Design review: a 63-residue minibinder against an AhpC/TSA family protein from Cytophagales

Target, AhpC/TSA family protein (possibly one domain of a longer protein): MKAFFIAIILCIGLSSQAAAQDVKAIKLPELDKLISESSDELRIINFWASWCGPCIKEMPHFDKLHTENKAEVYFISLDFPRQLEKVAKLVAKKEIKAPTYLLDEKDADQYIQKIDNNWSGAIPATLFITPSGKRYFYESAFTEEELNATIEKLSTK
Starting binder, the first parent: MEYIKKIAEEFLKKNFKGAKIIYIEYDEDDDIYYVFFEHKNLARMVKFRKEDVEKGNLKKIIQ

Predicted structure:
């Protein structure tokens, strides 16, 4: 009776649950801070949206880098702010662990050029920032193999 | 909405061969139609002003 009760309490207390991440809306200054702050790690800023099939397909590849401590990964949703709950539900369903934000900026034309002069605004798009502060921008969807090859290449920069 | 869909499909047929519309959204504050579509494994958005849609002006694009 006594030992069984203690074991049940410990198992309940240690029960894992997939904690749903709160997705926060941010403005351009907060995004600029994520990009401009220095880090000893490779940083990856991935631009996506809930309506973007290719974005959603690749997200697990990037999230794996986060969970394996191979890079600092940030997912930046370009969904309209009224879709914040839909974005949060999708992130929870996909079990995304990397920090995820919704960029609450109405005029995309202003920030697209600031991220990369040649960005058409198409997604998925990914900004890689090396520890030395060098920036590499890709307007493409990644397979896991392509992402791993890119990470390997950028580790020498 | 059916008229904007028809205009959007005609635009995409000319400019983004093989593109497929994901959805269309109207912004009442700015009188802008947002057309979200997939093309060559990327997702894109184009904007049409309501007044340009009403005039049948397929050549004006806000991106």
């Amino acid at each position: 009776m006594k030992a069984f009760f203690i074991a049940i309490i410990l198992c309940i207390g240690l029960s894992s649950q997939a904690a749903a991440q709160d997705v926060k809306a941010i403005k351009l200054p907060e995004l600029d801070k994520l990009i401009s702050e220095s880090s000893d790690e490779l940083r990856i800023i991935n631009f996506w949206a809930s309506w973007c099939g290719p974005c959603i397909k690749e997200m697990p590849h990037f999230d794996k880098l986060h969970t394996e401590n191979k890079a600092e990964v940030y997912f930046i949703s370009l969904d309209f702010p009224r879709q914040l709950e839909k974005v949060a539900k999708l992130v929870a369903k996909k079990e995304i662990k990397a920090p995820t934000y919704l960029l609450d900026e109405k005029d995309a034309d202003q920030y697209i050029q600031k991220i990369d002069n040649n960005w058409s605004g198409a997604i998925p798009a990914t900004l890689f920032i090396t520890p030395s502060g060098k920036r590499y921008f890709y307007e493409s969807a990644f397979t896991e193999e392509e992402l791993n090859a890119t990470i390997e290449k950028l580790s020498t920069k | 909405m059916e008229y904007i869909k028809k205009i959007a499909e005609e635009f995409l047929k000319k400019n983004f061969k093989g593109a497929k519309i994901i959805y269309i959204e109207y912004d009442e504050d700015d009188d802008i139609y947002y057309v979200f579509f997939e093309h060559k494994n990327l997702a894109r958005m184009v904007k049409f002003r309501k007044e340009d849609v009403e005039k049948g002006n397929l050549k004006k694009i806000i991106q």

The target's W51, C52 and P54 belong to the thioredoxin-like redox motif common in this fold, and the starting binder sits directly over them. Three binder strands do most of the work. On strand 1, I22 and Y23 pack on the target's W51, while E25 packs on F80 and pairs with R82. On strand 2, Y34 packs on F80, F36 covers both W51 and F80, and E38 rests on P54. The loop residue N41 also rests on P54. On strand 3, L42 packs among A122, E139 and S140. Next to it, A43 packs on W51 and C52, and its backbone hydrogen-bonds to the backbone of I123. R44 packs on A122, hydrogen-bonds to S120 and forms a salt bridge with E139. Away from this core, the binder's loop residue D30 pairs with K106.

All structures and outcomes below are computed, with the effect of each swap read from a modelled complex and not from a measurement. Each candidate is compared with the parent, meaning the best design so far, and replaces it only if it is predicted to be better.

The first candidate carries two swaps, D30E in a loop and F36V on strand 2. Owing to D30E and F36V together, the complex is predicted to weaken, by a plain margin, so the parent stays. In the parent, D30 pairs with the target's K106 and F36 packs on W51 and F80. E30 makes only slight contact with K106, and V36 keeps W51 but loses F80. M45 now reaches W51, which does not make up the difference. Valine has no aromatic ring to set against W51, which may be part of the cost, but the pair leaves the two effects unseparated.

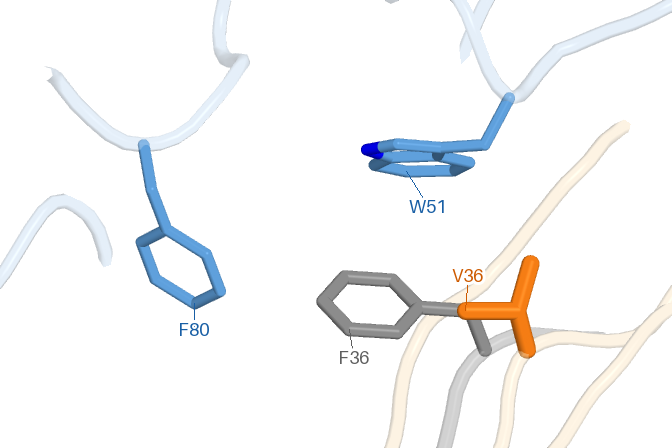
Close-up of F36V, with the old side chain in gray, the new one in orange and the target's W51 and F80 in blue. In every panel, a dashed line is a polar contact in that particular model; only those that persist from model to model count as bonds in the text.

Next comes K47Y, on strand 3. In the K47Y variant, recognition of the target is predicted to be equal to that of the parent, which is kept. K47 has no lasting contact with the target, and Y47 finds none either. The model also loses the packing of the binder's E25 on F80, with no visible penalty. The likely reading is that position 47 lies too far out for its side chain to matter much.

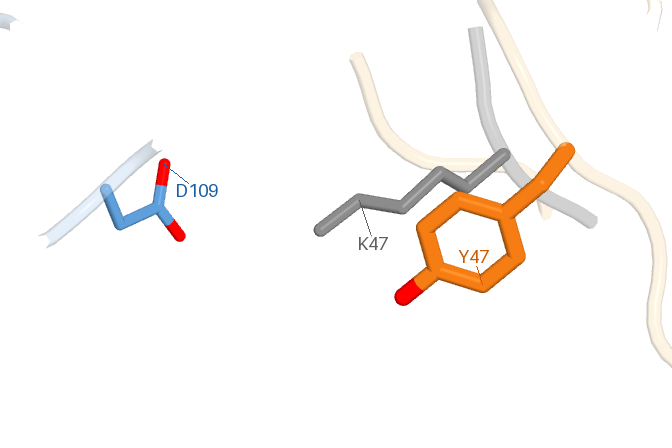
Close-up of K47Y, with D109 of the target drawn.

The third candidate is D30Q, a single swap in the loop. Incorporating D30Q is predicted not to alter affinity, and the parent carries on unchanged. Glutamine is polar but uncharged, so the salt bridge between D30 and the target's K106 disappears and nothing steady replaces it. Since the prediction holds level, that charge pair probably contributes little by itself in this background.

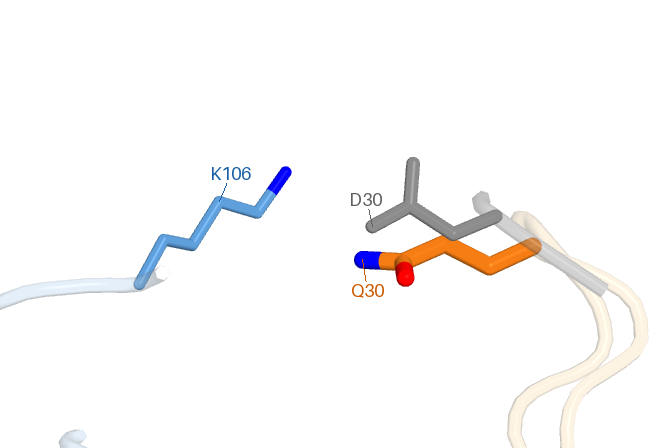
Close-up of D30Q, with K106 of the target drawn.

A43Q places a longer, polar side chain in the middle of strand 3. Under the A43Q variant, interaction with the target is predicted to be strongly disfavoured, and the parent remains. A43 is a small residue packed on the target's W51 and C52, with its backbone bonded to I123. With Q43 the model no longer settles on a trustworthy arrangement, so there are no new contacts to interpret. Glutamine's extra length and polarity are a plausible cause at such a close-packed spot.

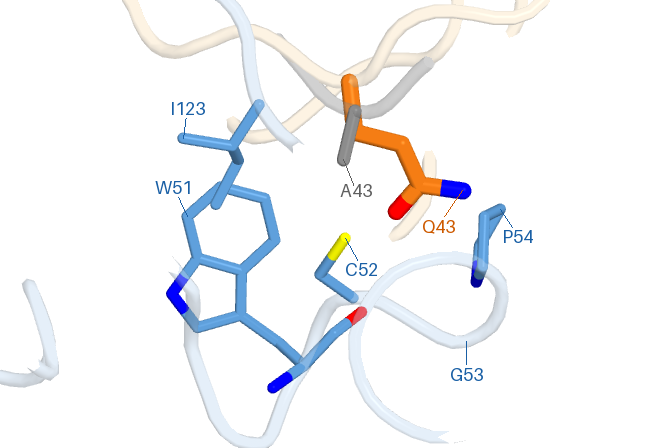
Close-up of A43Q, with W51, C52, G53, P54 and I123 of the target drawn.

The next candidate combines A43V with Q63V, the latter at the binder's C-terminal end. Affinity of the binder for the target following A43V and Q63V, with the parent as reference, is predicted to be maintained, so the parent does not change. V43 keeps everything A43 had: packing on W51 and C52, and the backbone bond to I123. Q63 only grazes D109 and S120, and V63 grazes D109 alone. Elsewhere, Y23 gains packing on F80 and a hydrogen bond to Q83. Valine is only modestly larger than alanine and still nonpolar, which probably explains why the site accepts it.

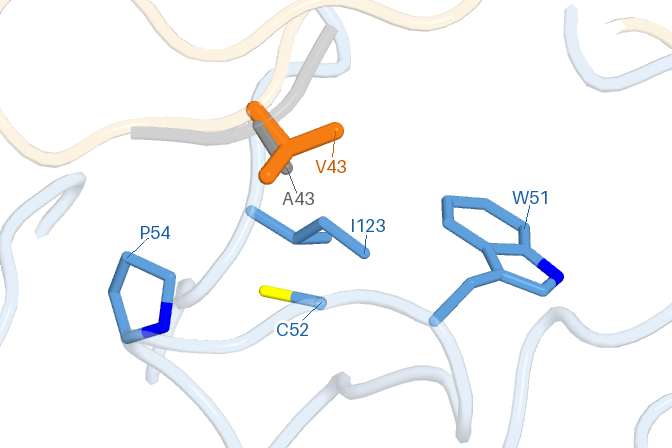
Close-up of A43V, with W51, C52, P54 and I123 of the target drawn.

F36W and A43M come together, enlarging two neighbouring nonpolar side chains. After F36W and A43M, the binder is predicted to show a large loss in affinity relative to the parent, which is retained. On paper the contacts look richer. W36 packs on W51 and I123, though it gives up F80, and M43 adds P54 and I123 to its old partners while keeping the backbone bond. Y23 hydrogen-bonds to Q83, D29 pairs with K106, and the side chain of Y34 bonds to the backbone of K106. Against that, the binder's E38 and N41 both come away from P54. The added bulk may have displaced that edge, but the pair cannot show which swap is responsible.

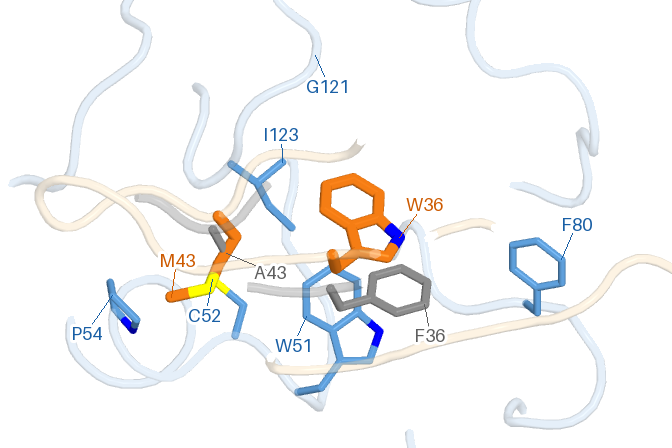
Close-up of F36W and A43M, with W51, C52, P54, F80, G121 and I123 of the target drawn.

D29Y, in the loop, is paired with Q63H at the C-terminal end. Owing to D29Y and Q63H, the complex is predicted to stay intact as before, and the parent stands. Neither D29 nor Y29 holds a steady contact with the target. H63 does better than Q63 on paper, packing on D109 where glutamine only brushed it. One extra contact at the rim appears to be worth little here.

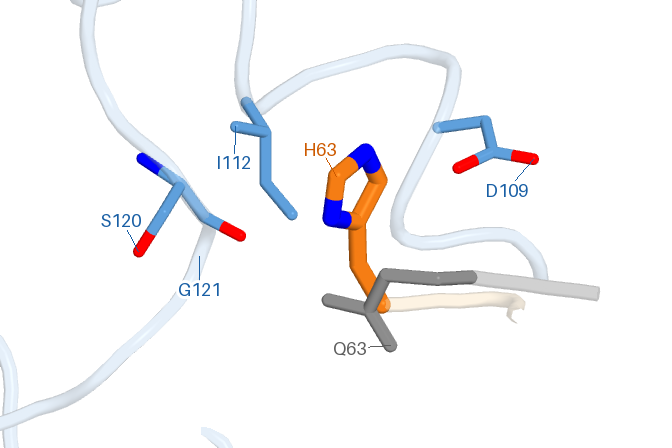
Close-up of Q63H, with D109, I112, S120 and G121 of the target drawn.

Q63K tests the same terminal position alone, with a positive charge. In the Q63K variant, recognition of the target is predicted to match that of the parent, which keeps its place. The slight touches of Q63 on D109 and S120 vanish, and K63 finds no lasting partner. A flexible chain end probably gives a side chain little hold on the target, whatever its charge.

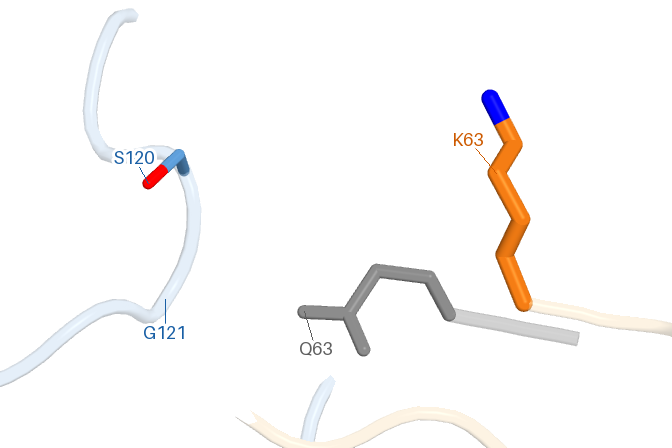
Close-up of Q63K, with S120 and G121 of the target drawn.

K17P is a swap in a loop away from the interface. Incorporating K17P is predicted to leave affinity unaltered, so the parent is unchanged. Neither K17 nor P17 touches the target steadily. The model does show K47 forming a salt bridge with the target's D107, again without a visible benefit. Proline restricts the backbone, but this loop seems able to accommodate it.

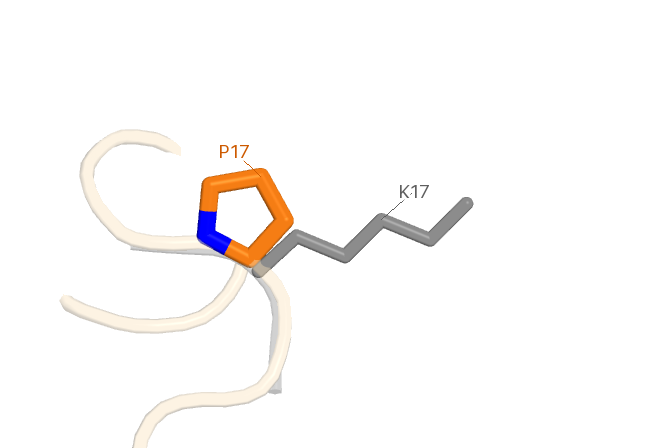
Close-up of K17P, where no target residue lies close enough to be drawn.

Y23N and R44L arrive together, on strands 1 and 3. Under the Y23N and R44L variant, interaction with the target is predicted to be unaffected, and the parent holds. The list of losses is long. N23 drops the packing of Y23 on W51, and L44 keeps only A122, giving up the hydrogen bond to S120 and the salt bridge with E139. E25 also leaves F80. The contacts do not explain why this costs nothing, and a gain from one swap could be hiding a loss from the other.

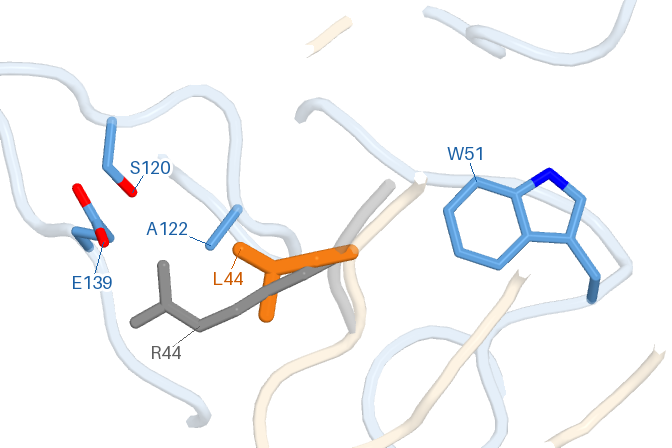
Close-up of R44L, with W51, S120, A122 and E139 of the target drawn.

L42I and R44K change two adjacent residues on strand 3. Affinity of the binder for the target following L42I and R44K, with the parent as reference, is predicted to decrease sharply, so neither is carried forward. L42 packs firmly on A122, E139 and S140, whereas I42 makes only light contact with P54, A122, I123 and P124. K44 still packs on A122 but loses S120 and E139, and a new salt bridge between D27 and K106 does not compensate. R44L lost those same polar contacts in a candidate that held level, so suspicion falls more on L42I. Isoleucine is just as greasy as leucine, which suggests that side-chain shape matters here, though the pair does not prove it.

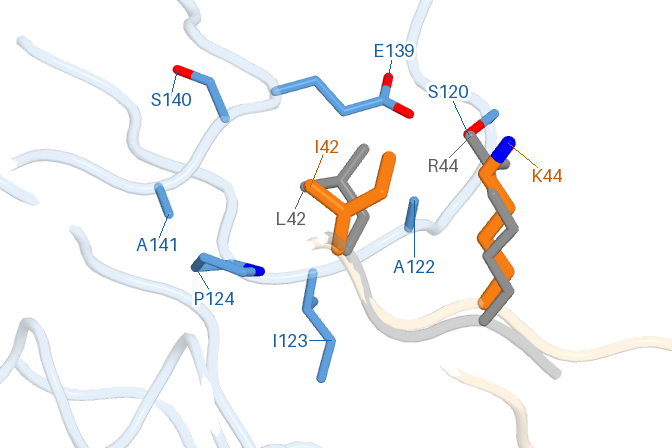
Close-up of L42I and R44K, with S120, A122, I123, P124, E139, S140 and A141 of the target drawn.

D30N and E38A remove two acidic side chains, one from the loop and one from strand 2. After D30N and E38A, the binder is predicted to show a plain loss in affinity relative to the parent, which therefore stays. N30 no longer pairs with K106, and A38 is too short to keep the packing of E38 on P54. D30Q gave up the same salt bridge at no predicted cost, so the missing cover over P54 is the likelier problem. E38A has not been seen alone, so this remains an inference.

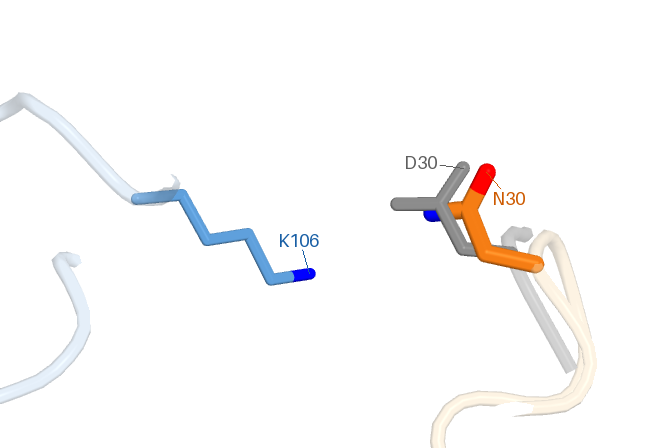
Close-up of D30N, with K106 of the target drawn.

Q63E returns to the C-terminal end, this time with a negative charge. Owing to Q63E, the complex is expected to remain intact as before, with no change of parent. E63 has no steady contact, and the faint touches of Q63 on D109 and S120 are gone. As with the lysine at this position, the charge probably has no close partner to act on.

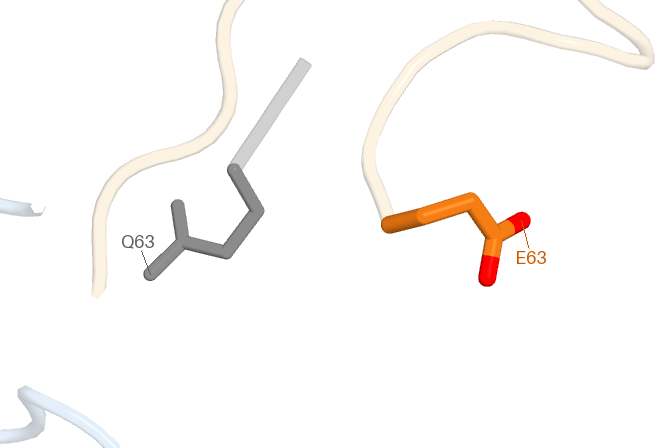
Close-up of Q63E, with the old binder laid onto the new pose and no target residue close enough to be drawn.

F36Y and L42E alter strands 2 and 3 at once. In the F36Y and L42E variant, recognition of the target is predicted to be far poorer than in the parent, which is kept. No dependable placement of the binder emerges, so the contacts of Y36 and E42 cannot be read. L42 normally packs beside A122 and the target's own acid, E139. A negative charge there would be expected to suffer both from the nonpolar surroundings and from repulsion by E139. That makes L42E the natural suspect, although the effect of F36Y is not separated from it.

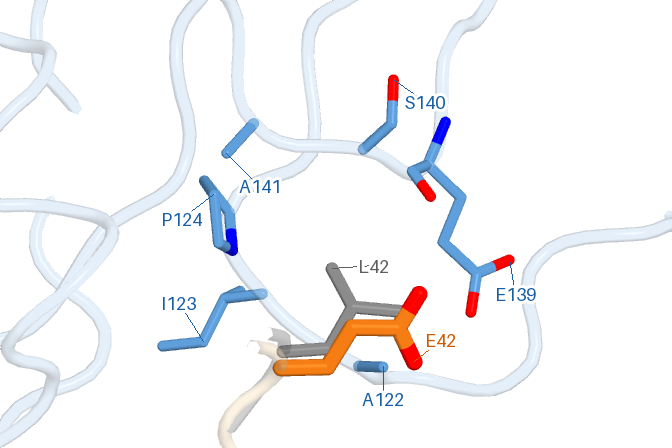
Close-up of L42E, with A122, I123, P124, E139, S140 and A141 of the target drawn.

M45R is a single swap on strand 3. Incorporating M45R is predicted to boost affinity by a plain margin, and the parent now carries R45. M45 had no lasting contact with the target, while R45 packs on both W51 and F80. Arginine combines a long reach with a positive charge that sits well against aromatic rings, which probably accounts for the gain. Because the swap is alone, the credit belongs to it.

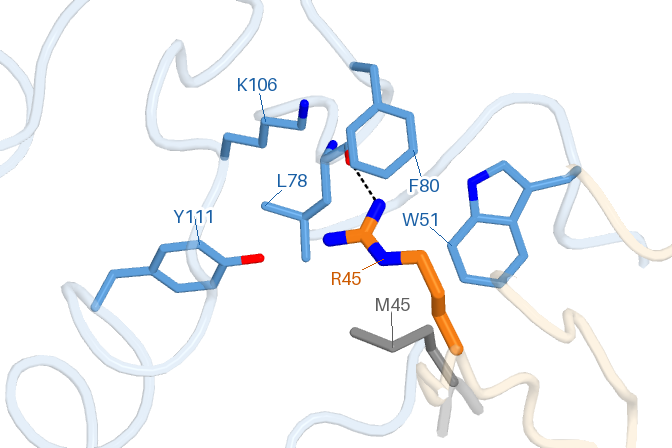
Close-up of M45R, with W51, L78, F80, K106 and Y111 of the target drawn.

N41G and L42F are tried on this new parent, at the turn into strand 3. Under the N41G and L42F variant, interaction with the target is predicted to be heavily disfavoured, so the parent with R45 continues. F42 packs on the same three residues as L42, namely A122, E139 and S140, so that contact list shows no fault. The damage appears around P54, where G41 makes only slight contact and E38 lets go entirely. Glycine has no side chain to offer P54, which may explain part of the drop, and the bulkier ring at 42 could also contribute.

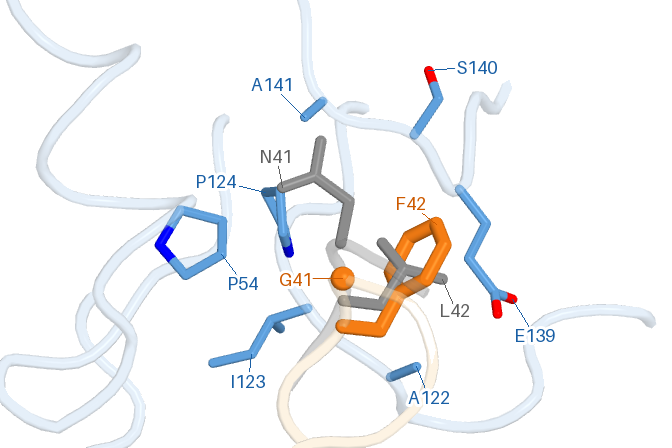
Close-up of N41G and L42F, with P54, A122, I123, P124, E139, S140 and A141 of the target drawn.

Y23K and F36Y modify strands 1 and 2 on the parent that holds R45. Affinity of the binder for the target following Y23K and F36Y, with that parent as reference, is predicted to increase plainly, and both swaps are adopted. K23 still packs on W51, as Y23 did, but brings its positive charge close to the target's K86, which is a drawback. Y36 keeps W51 and gives up the F80 contact of F36. Tyrosine preserves the aromatic ring while adding a polar group, which may suit a partly exposed site. The contacts alone do not account for the gain, and the two swaps cannot be ranked against each other.

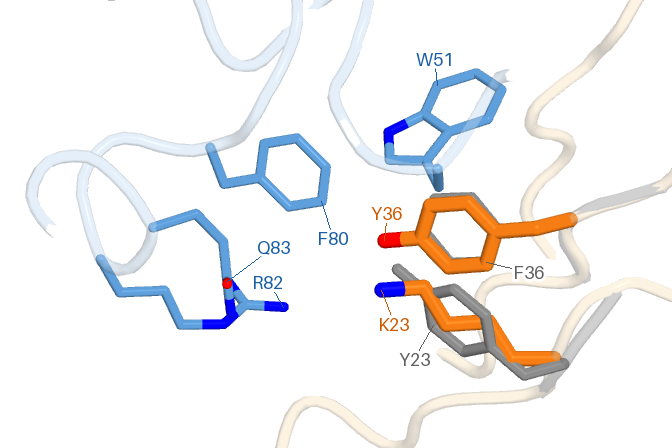
Close-up of Y23K and F36Y, with W51, F80, R82 and Q83 of the target drawn.

The best design overall is therefore the starting binder with Y23K, F36Y and M45R, and it is predicted to bind plainly better than the start. In its modelled complex, R45 also hydrogen-bonds to the backbone of L78, and both D27 and D30 pair with K106.

Final binder: MEYIKKIAEEFLKKNFKGAKIIKIEYDEDDDIYYVYFEHKNLARRVKFRKEDVEKGNLKKIIQ

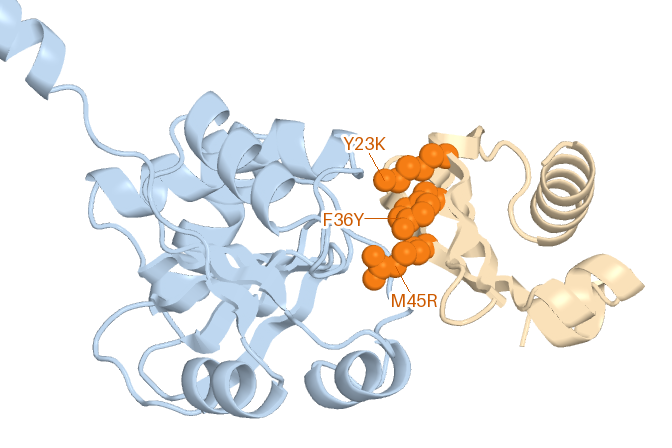
The whole final complex, with the target in pale blue, the binder in pale orange and the side chains that differ from the start shown as orange spheres.

What this target wants, as far as the predictions go, is a snug, mostly nonpolar strand 3 flanked by side chains that cover W51, F80 and P54. Position 43 faces W51 and C52 and favors something small and nonpolar: alanine and valine both serve, glutamine fails badly, and methionine appears only in a failed pair. Position 42 favors leucine. Isoleucine, glutamate and phenylalanine each sit in candidates that fall far behind, always with a second swap, so the case for leucine is strong but not airtight.

Position 45 offers the clearest lesson, since arginine alone brings a predicted gain by reaching W51 and F80. Position 36 favors an aromatic residue over W51. Phenylalanine works, tyrosine belongs to the best design, and valine and tryptophan appear only in weaker pairs. Position 23 is more forgiving: lysine is part of the best design despite its closeness to K86, and asparagine is tolerated alongside R44L.

The cover over P54 from E38 and N41 deserves protection, because candidates that lose it fare worse, though never through one isolated swap. At position 44, arginine's bonds to S120 and E139 look sensible but may not be essential, given the level result with leucine. The salt bridge from D30 to K106 seems dispensable on its own, and positions 17, 47 and 63 give little return. The predictions favor spending effort on the strands over W51 and F80, and avoiding long polar side chains at 43, acidic ones at 42 beside E139, and any change that strips the cover from P54.